The target is the bacterial quinol monooxygenase YgiN: MSDDVRLVVLISTLPGRGREQIEAFERLAPLVRAEEGCLQYDLHAVSDDPDGFVLIEHWATRAALAAHDVSPHMVEADAANKAFRAGPVQVLELSGTPVA

The starting antibody Fv, numbered sequentially along each chain: VH: QVQLQQSGPEVVKPGASVKMSCKASGYDVDDHLMHWVRQKPGQGLDWIGYISPYNDISDYDEKFKGKATLTSDTSTSTAYMELSSLRSEDTAVYYCARGSNEIFKYGYFDYWGQGTLVTVSS VL: DIVMTQSPDSLAVSLGERVTMNCKSSQSLLRKYLGKDVLAWYQQKPGQSPKLLIYWGSTRASGVPDRFSGSGSGTDFTLTISSVQAEDVAVYYCQQYYGGWTFGGGTKLEIK

Predicted complex (target, then binder):
Amino acid sequence: MSDDVRLVVLISTLPGRGREQIEAFERLAPLVRAEEGCLQYDLHAVSDDPDGFVLIEHWATRAALAAHDVSPHMVEADAANKAFRAGPVQVLELSGTPVA
Amino acid sequence: QVQLQQSGPEVVKPGASVKMSCKASGYDVDDHLMHWVRQKPGQGLDWIGYISPYNDISDYDEKFKGKATLTSDTSTSTAYMELSSLRSEDTAVYYCARGSNEIFKYGYFDYWGQGTLVTVSS
Amino acid sequence: DIVMTQSPDSLAVSLGERVTMNCKSSQSLLRKYLGKDVLAWYQQKPGQSPKLLIYWGSTRASGVPDRFSGSGSGTDFTLTISSVQAEDVAVYYCQQYYGGWTFGGGTKLEIK
Repeated sequence: MSDDVRLVVLISTLPGRGREQIEAFERLAPLVRAEEGCLQYDLHAVSDDPDGFVLIEHWATRAALAAHDVSPHMVEADAANKAFRAGPVQVLELSGTPVA
Repeated sequence: QVQLQQSGPEVVKPGASVKMSCKASGYDVDDHLMHWVRQKPGQGLDWIGYISPYNDISDYDEKFKGKATLTSDTSTSTAYMELSSLRSEDTAVYYCARGSNEIFKYGYFDYWGQGTLVTVSS
Repeated sequence: DIVMTQSPDSLAVSLGERVTMNCKSSQSLLRKYLGKDVLAWYQQKPGQSPKLLIYWGSTRASGVPDRFSGSGSGTDFTLTISSVQAEDVAVYYCQQYYGGWTFGGGTKLEIK
């Protein structure tokens, strides 16, 4: 069985604060993508919803994801992002290989 | 069972301040904005502003900036509104209302408090 | 800013009649990714706080009788009561939550 992990993260910002999510991601993404085991780390804005976002993540192993969650840059980003988010993010862990 | 229990009525003189409360129960308060709405006697509904218990950020309709101050205390699941420099035209019922929390949404008001009557008279 | 306009200001009908009331927004309330209009209706009975009746333009809130229906799309919305009952005496407010939060002026329903 593959040890890789695929996540969909649903993000809502406070009204009118979507640009701050984009700017925060632009600063964070290079650091995350350089982590061992990061296969995908992409933020998408929801069409015609400036305060809605989806983050697509793919990690080579669960250990890589666990290391990511506690990295200094991730801890700092989580604390800073609270200022413009409307609530906790929602995380969907996806099952297995994508349907063909 | 979601409930929003507001503090009792207030009678105050012009120039005073009043601080009212809205105690939430039956849900995780971090997941929802708390909104405040004014209704003057015989009139419609005016949105005042919101407070996010998640991060203590508030925002207001322009006409309430400087008049209303919204705060929250997540340890007691209670939101507060303070109204300052009260005048007779501030006499109204003030409601708290929970904003819905659907994917990418903070929108319609699914539960309302019973209202707090503030009467400003000399 | 999105302006919400309700009509009529008031109406009086007999028990059992069908009632319609209108709400118009100054811009489209359609969220394309939902396929739904970001509009709610509230009922406020005399001496009571408002209660949610309809959300997403046409979705009935839990416990709301099926004689209440919301319809319309974009900028023009209608609340319909198919057979008015005595307990329906209230003021009805529409609300946009597309960009900020704005209420219409209300429509008062009375029984003749």

All structures and effects described here were computed, with outcomes judged at the predicted interface, and none was measured.

The first design, heavy-chain Y54W/Y106F, probably bound more tightly and became the working design. Trp54 lay against the target's Lys82, Arg85, Gly87 and Pro88, as the tyrosine had, but offered them a broader ring. Phe106 grazed the target's Asp49 and Asp51, where Tyr106 had made no steady contact. Nearby, heavy-chain Phe104 shifted from target Leu10 to Ser12. The gain could have come from either substitution.

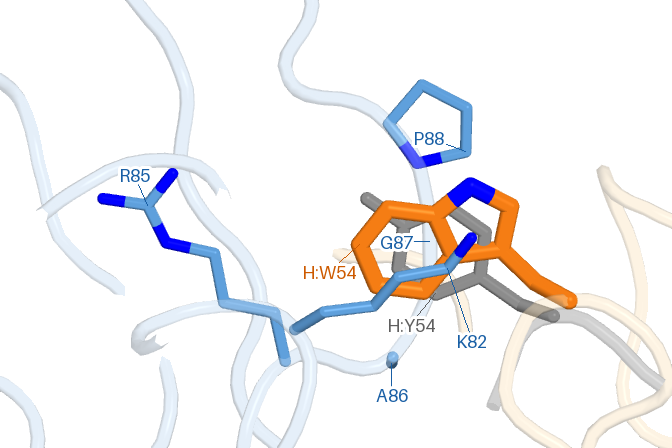
Heavy-chain Y54W beside target Lys82, Arg85 and Pro88, with the old side chain gray, the new one orange and target residues blue. Here and below, any dashes link polar atoms that lie close in one sampled model; a bond that most other predictions lack is treated as absent in the text.

Given light-chain R31W/Y33W, the model expected greatly diminished binding. Arg31 had hydrogen-bonded to the backbone of target Asp48, while Tyr33 had rested on Val46 and hydrogen-bonded to Asp49. The variant could not be placed reliably, but two bulky indoles and the loss of a positive charge seemed a poor match for this acidic loop.

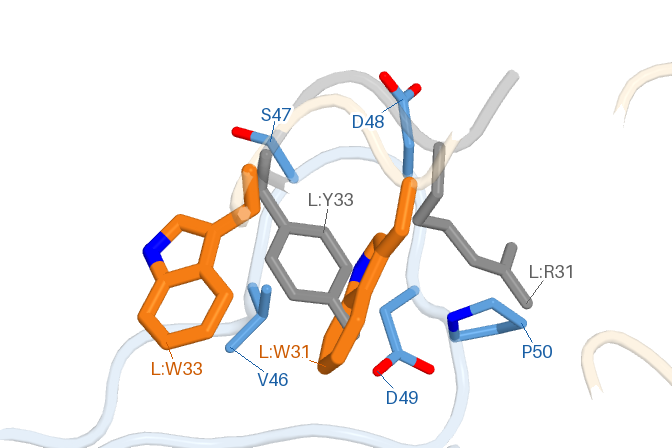
Light-chain R31W/Y33W near target Val46, Asp48 and Asp49.

With light-chain Y33H alone, predicted binding suffered badly, and no dependable complex emerged. Histidine is shorter than tyrosine and may have been unable to span the target's Val46 and Asp49 in the same way.

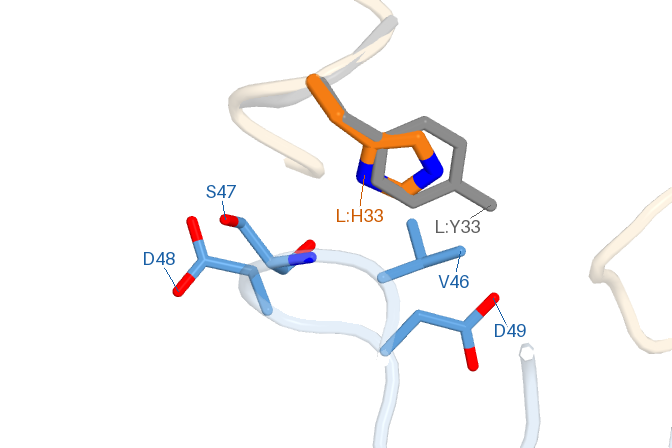
Light-chain Y33H beside the target loop from Val46 to Asp49.

Heavy-chain W54E left the binder severely impaired in the prediction, with its position on the target uncertain. A carboxylate might look attractive near the target's Lys82 and Arg85, but the tryptophan had been packing against them and against Gly87 and Pro88. I took this to mean that the patch favored a broad surface over a complementary charge.

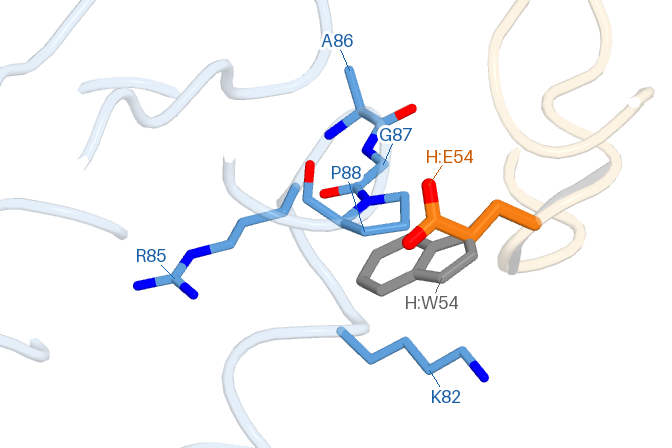
Heavy-chain W54E, laid onto the earlier design's pose, near target Lys82, Arg85 and Pro88.

Heavy-chain L33F/F104L probably made binding much tighter, and both substitutions were carried forward. Leu33 had only brushed the target's Leu14 and Ala86, whereas Phe33 settled against both and against Pro15, a nonpolar patch well suited to a ring. Leu104 kept no steady contact, giving up those of Phe104 with target Ile11, Ser12, Val46 and Gly52.

Elsewhere in the heavy chain, Lys105 let go of target Ser12 and Gly87, while Trp54 and Asn101 reached Ala86, the asparagine hydrogen-bonding to its backbone. CDR-H3 appeared to have resettled, so I could not credit the new ring alone.

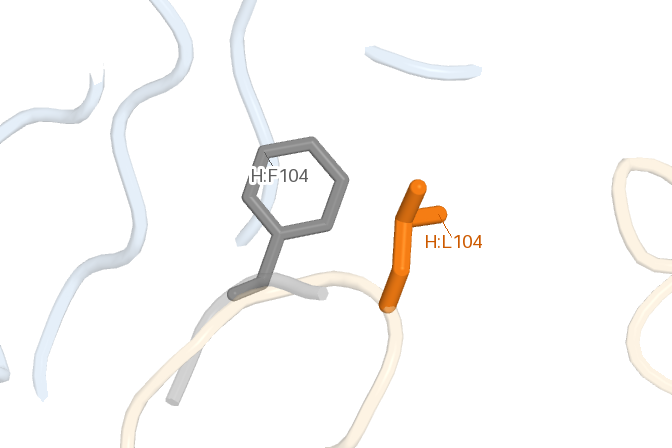
Heavy-chain F104L, with the old binder laid onto the new pose and no target residue close enough to be drawn.

For heavy-chain F33L/W54Y, the model expected far weaker binding than for the new working design, and it found no convincing arrangement. This restored two starting residues while keeping Leu104. Both side chains flanking target Ala86 became smaller, suggesting that at least one of the larger rings was now needed.

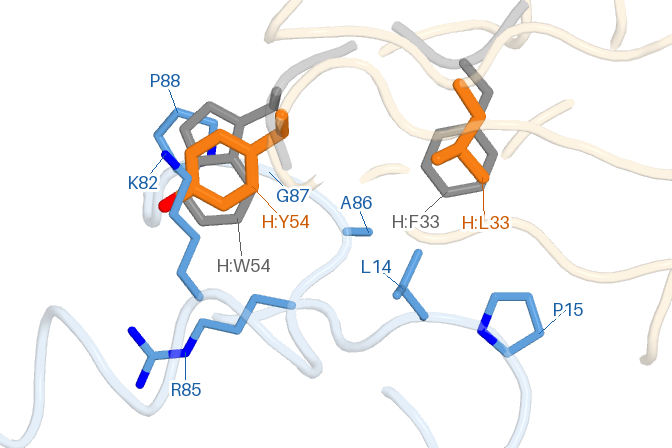
Heavy-chain F33L/W54Y near target Leu14, Pro15, Lys82 and Ala86.

On light-chain R31N/Y33W, computed binding fell sharply. Asn31 hardly reached target Asp48, and Trp33 kept the contact with Val46 but lost those with Asp49. Light-chain Lys32 also lost its backbone hydrogen bond to Asp48, so the polar grip of CDR-L1 on the acidic loop had largely gone.

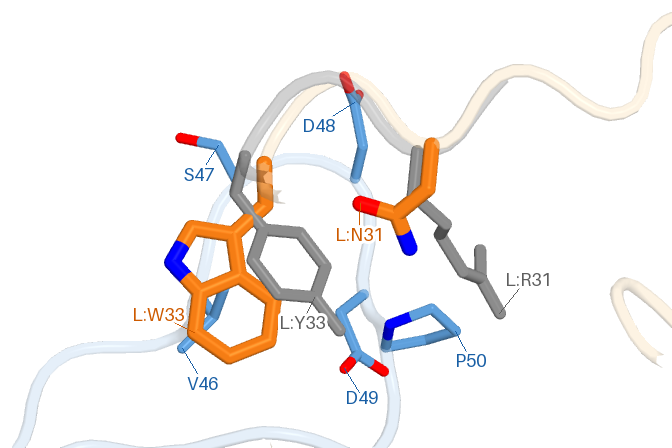
Light-chain R31N/Y33W facing target Val46, Asp48 and Asp49.

Carrying heavy-chain N55E, the binder was predicted to be much impaired and could not be docked with any certainty. Asn55 had hydrogen-bonded to the backbone of target Lys82 and Arg85, at the end of a helix. Exposed carbonyls at such a site need a donor, which an amide supplies and a carboxylate cannot.

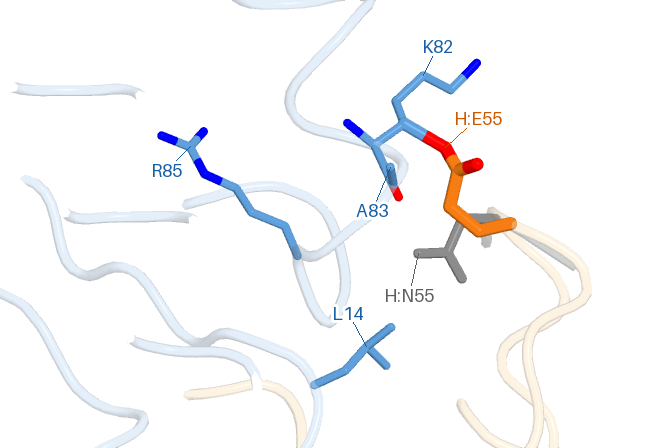
Heavy-chain N55E beside target Lys82, Ala83 and Arg85.

Heavy-chain F33Y/I103A probably loosened binding greatly, and it yielded no trustworthy structure. Tyr33 brought a hydroxyl to the nonpolar patch of target Leu14, Pro15 and Ala86, while Ala103 lacked most of the side chain that had met Leu10 and Gly52. Either could have been responsible.

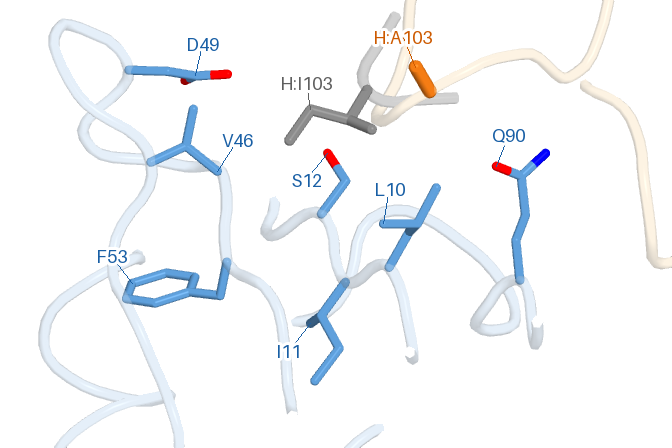
Heavy-chain I103A near target Leu10, Ile11 and Val46.

Given heavy-chain F33I alone, expected binding was greatly diminished, with no well-defined placement. Isoleucine is hydrophobic too, so the shape and reach of the phenyl ring seemed to matter in covering the target's Leu14, Pro15 and Ala86.

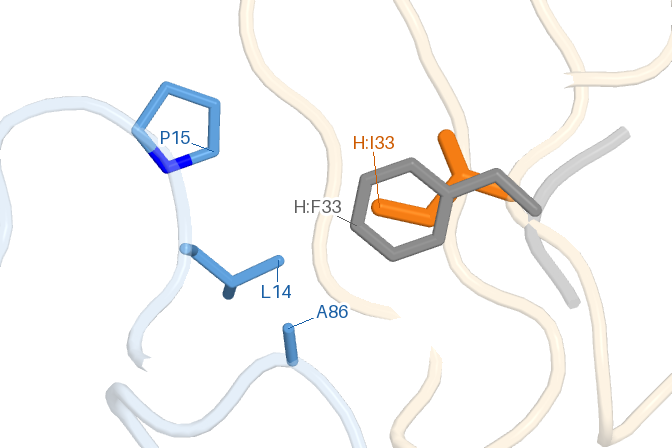
Heavy-chain F33I against target Leu14, Pro15 and Ala86.

With heavy-chain N55V and light-chain Y98I, modelled binding suffered heavily and the complex was unresolved. Tyr98 had merely skimmed target Asp48, whereas valine could not replace the hydrogen bonds from Asn55 to the Lys82 and Arg85 backbone. I suspected the latter loss, although this design did not separate the two.

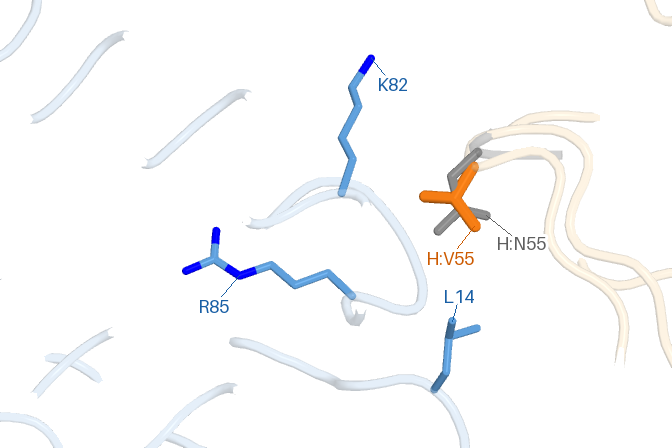
Heavy-chain N55V near target Leu14, Lys82 and Arg85.

Carrying heavy-chain F106R, the binder improved in predicted binding and became the working design. Phe106 had by then been making only glancing contact with target Pro15. Arg106 formed a salt bridge with Asp49, hydrogen-bonded to Ser12 and the Asp51 backbone, and lay against Asp51. Light-chain Arg31 also closed in on Asp49. A long, positive side chain with several donors apparently used this acidic corner as the phenyl ring could not.

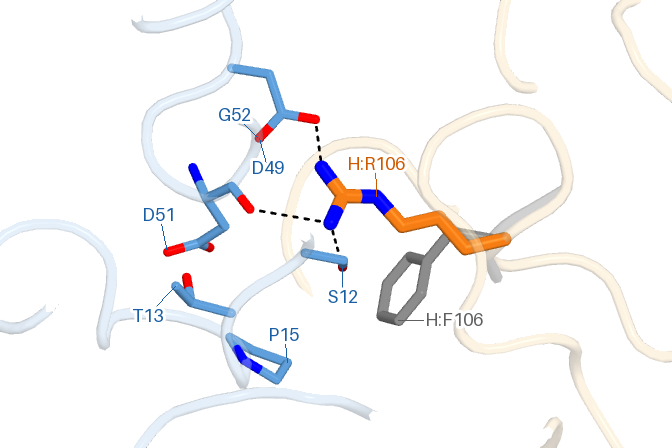
Heavy-chain F106R among target Ser12, Asp49 and Asp51.

Heavy-chain F33N/Y50W probably bound far less tightly, and its orientation was left in doubt. Both original rings had covered target Leu14 and Pro15. Asn33 put a small polar group on that nonpolar surface, and Trp50 may have crowded it.

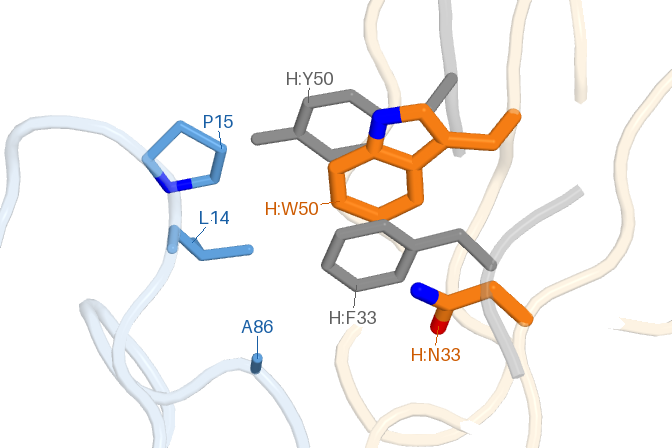
Heavy-chain F33N/Y50W near target Leu14, Pro15 and Ala86.

For heavy-chain W54L with light-chain K32R, the model expected a steep decline. Arg32 added a salt bridge and a backbone hydrogen bond to target Asp48, which the lysine had simply leaned on. Leu54, however, kept only Arg85 and Gly87, losing Lys82 and Pro88. Heavy-chain Tyr50, Asn55 and Ile57 each shed a contact too, and the loosening of CDR-H2 seemed to outweigh the new charge pair.

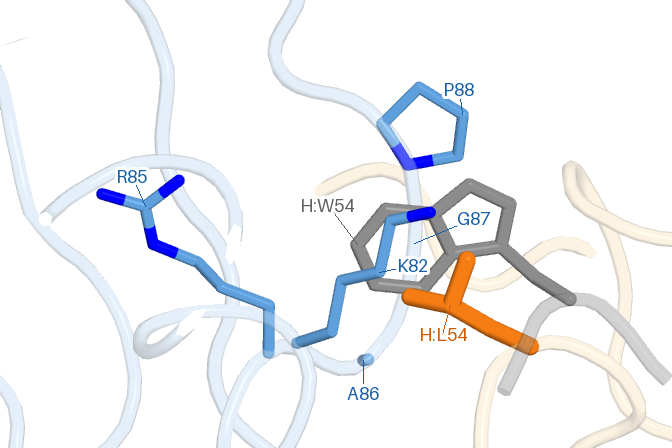
Heavy-chain W54L beside target Lys82, Arg85, Gly87 and Pro88.

On heavy-chain W54Y/E102L, predicted binding dropped a long way. Tyr54 met the same target residues as the tryptophan. Leu102 gave up the glutamate's hydrogen bond to target Gln90, instead touching Ala86 and bonding to Ser12 through its backbone. Heavy-chain Asn101 lost its hydrogen bonds to Ser12 and Ala86, and Ile57 left Ala83. The contacts pointed toward a disturbed CDR-H3, though the smaller ring may have contributed.

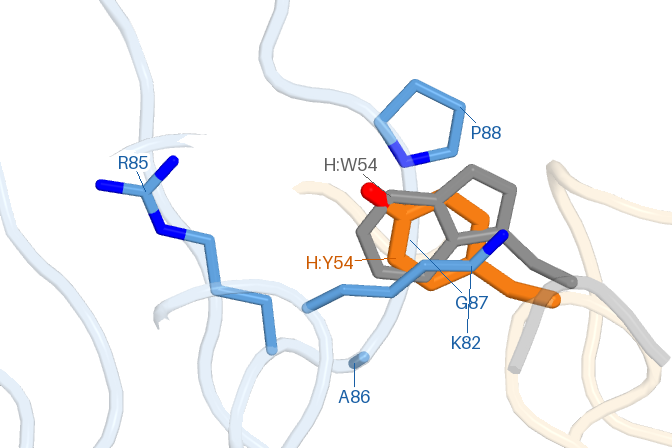
Heavy-chain W54Y against target Lys82, Arg85, Gly87 and Pro88.

Carrying heavy-chain D30N and light-chain Y33S, the binder was about unchanged in computed binding, and the working design stayed as it was. Asn30, like the aspartate, only grazed target Gly87 and Pro88. Ser33 abandoned Val46 and Asp49 but hydrogen-bonded to the backbone of target Ser47. The tyrosine was therefore replaceable in this setting, perhaps because another hydroxyl found a partner on the same loop.

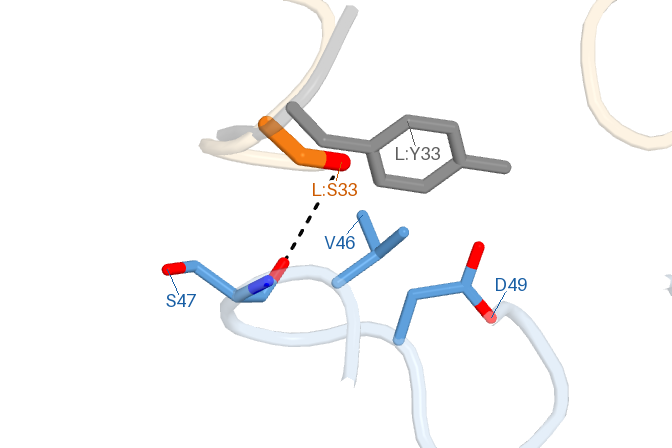
Light-chain Y33S near target Val46, Ser47 and Asp49.

Light-chain Y33L probably left binding much weaker. Leu33 lost the tyrosine's contacts with target Val46 and Asp49, making only a backbone hydrogen bond to Asp48. Light-chain Arg31 slid from Asp49 to Asp48, and new packing by heavy-chain Ile103 on target Ile11 and Ser12 evidently did not compensate. Leucine, like histidine and tryptophan, lacks the hydroxyl that tyrosine and serine share.

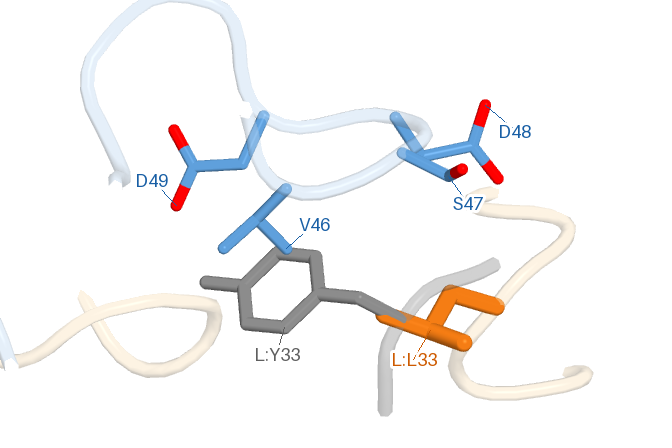
Light-chain Y33L beside the target loop from Val46 to Asp49.

The best design overall carried heavy-chain L33F/Y54W/F104L/F106R, with position 106 having passed from tyrosine through phenylalanine, and an unaltered light chain. It was predicted to bind far better than the start, with a confidently modelled interface.

Its sequence was: VH: QVQLQQSGPEVVKPGASVKMSCKASGYDVDDHFMHWVRQKPGQGLDWIGYISPWNDISDYDEKFKGKATLTSDTSTSTAYMELSSLRSEDTAVYYCARGSNEILKRGYFDYWGQGTLVTVSS VL: DIVMTQSPDSLAVSLGERVTMNCKSSQSLLRKYLGKDVLAWYQQKPGQSPKLLIYWGSTRASGVPDRFSGSGSGTDFTLTISSVQAEDVAVYYCQQYYGGWTFGGGTKLEIK

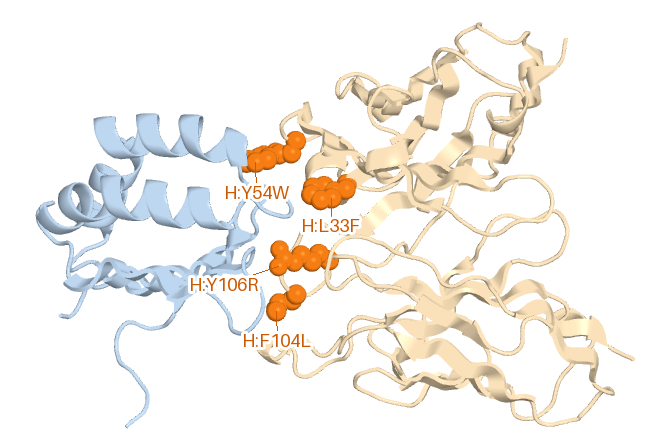
The final complex, with the target pale blue, the binder pale orange and side chains that differ from the start as orange spheres.

The predictions favored aromatic cover for the target's nonpolar surfaces: heavy-chain Phe33 and Tyr50 over Leu14 and Pro15, and Trp54 across Lys82, Arg85, Gly87 and Pro88. Beside these, they favored a small hydrogen-bond donor, heavy-chain Asn55, for the Lys82 and Arg85 backbone. In CDR-H3, the best design kept Asn101 and Glu102 as polar partners for target Ser12, Ala86 and Gln90, and Ile103 against Leu10, although none was tested alone. Position 104 needed no steady target contact.

At the target's acidic loop, from Asp48 to Asp51, the predictions favored positive charge and hydrogen-bond donors, most clearly heavy-chain Arg106, along with light-chain Arg31 and a hydroxyl at light-chain position 33. They argued against bulky or purely hydrophobic replacements at those light-chain positions, against trading the rings at heavy-chain 33 and 54 for smaller side chains, and against putting glutamate at heavy-chain 54 or 55 merely because the target's lysine and arginine lay nearby.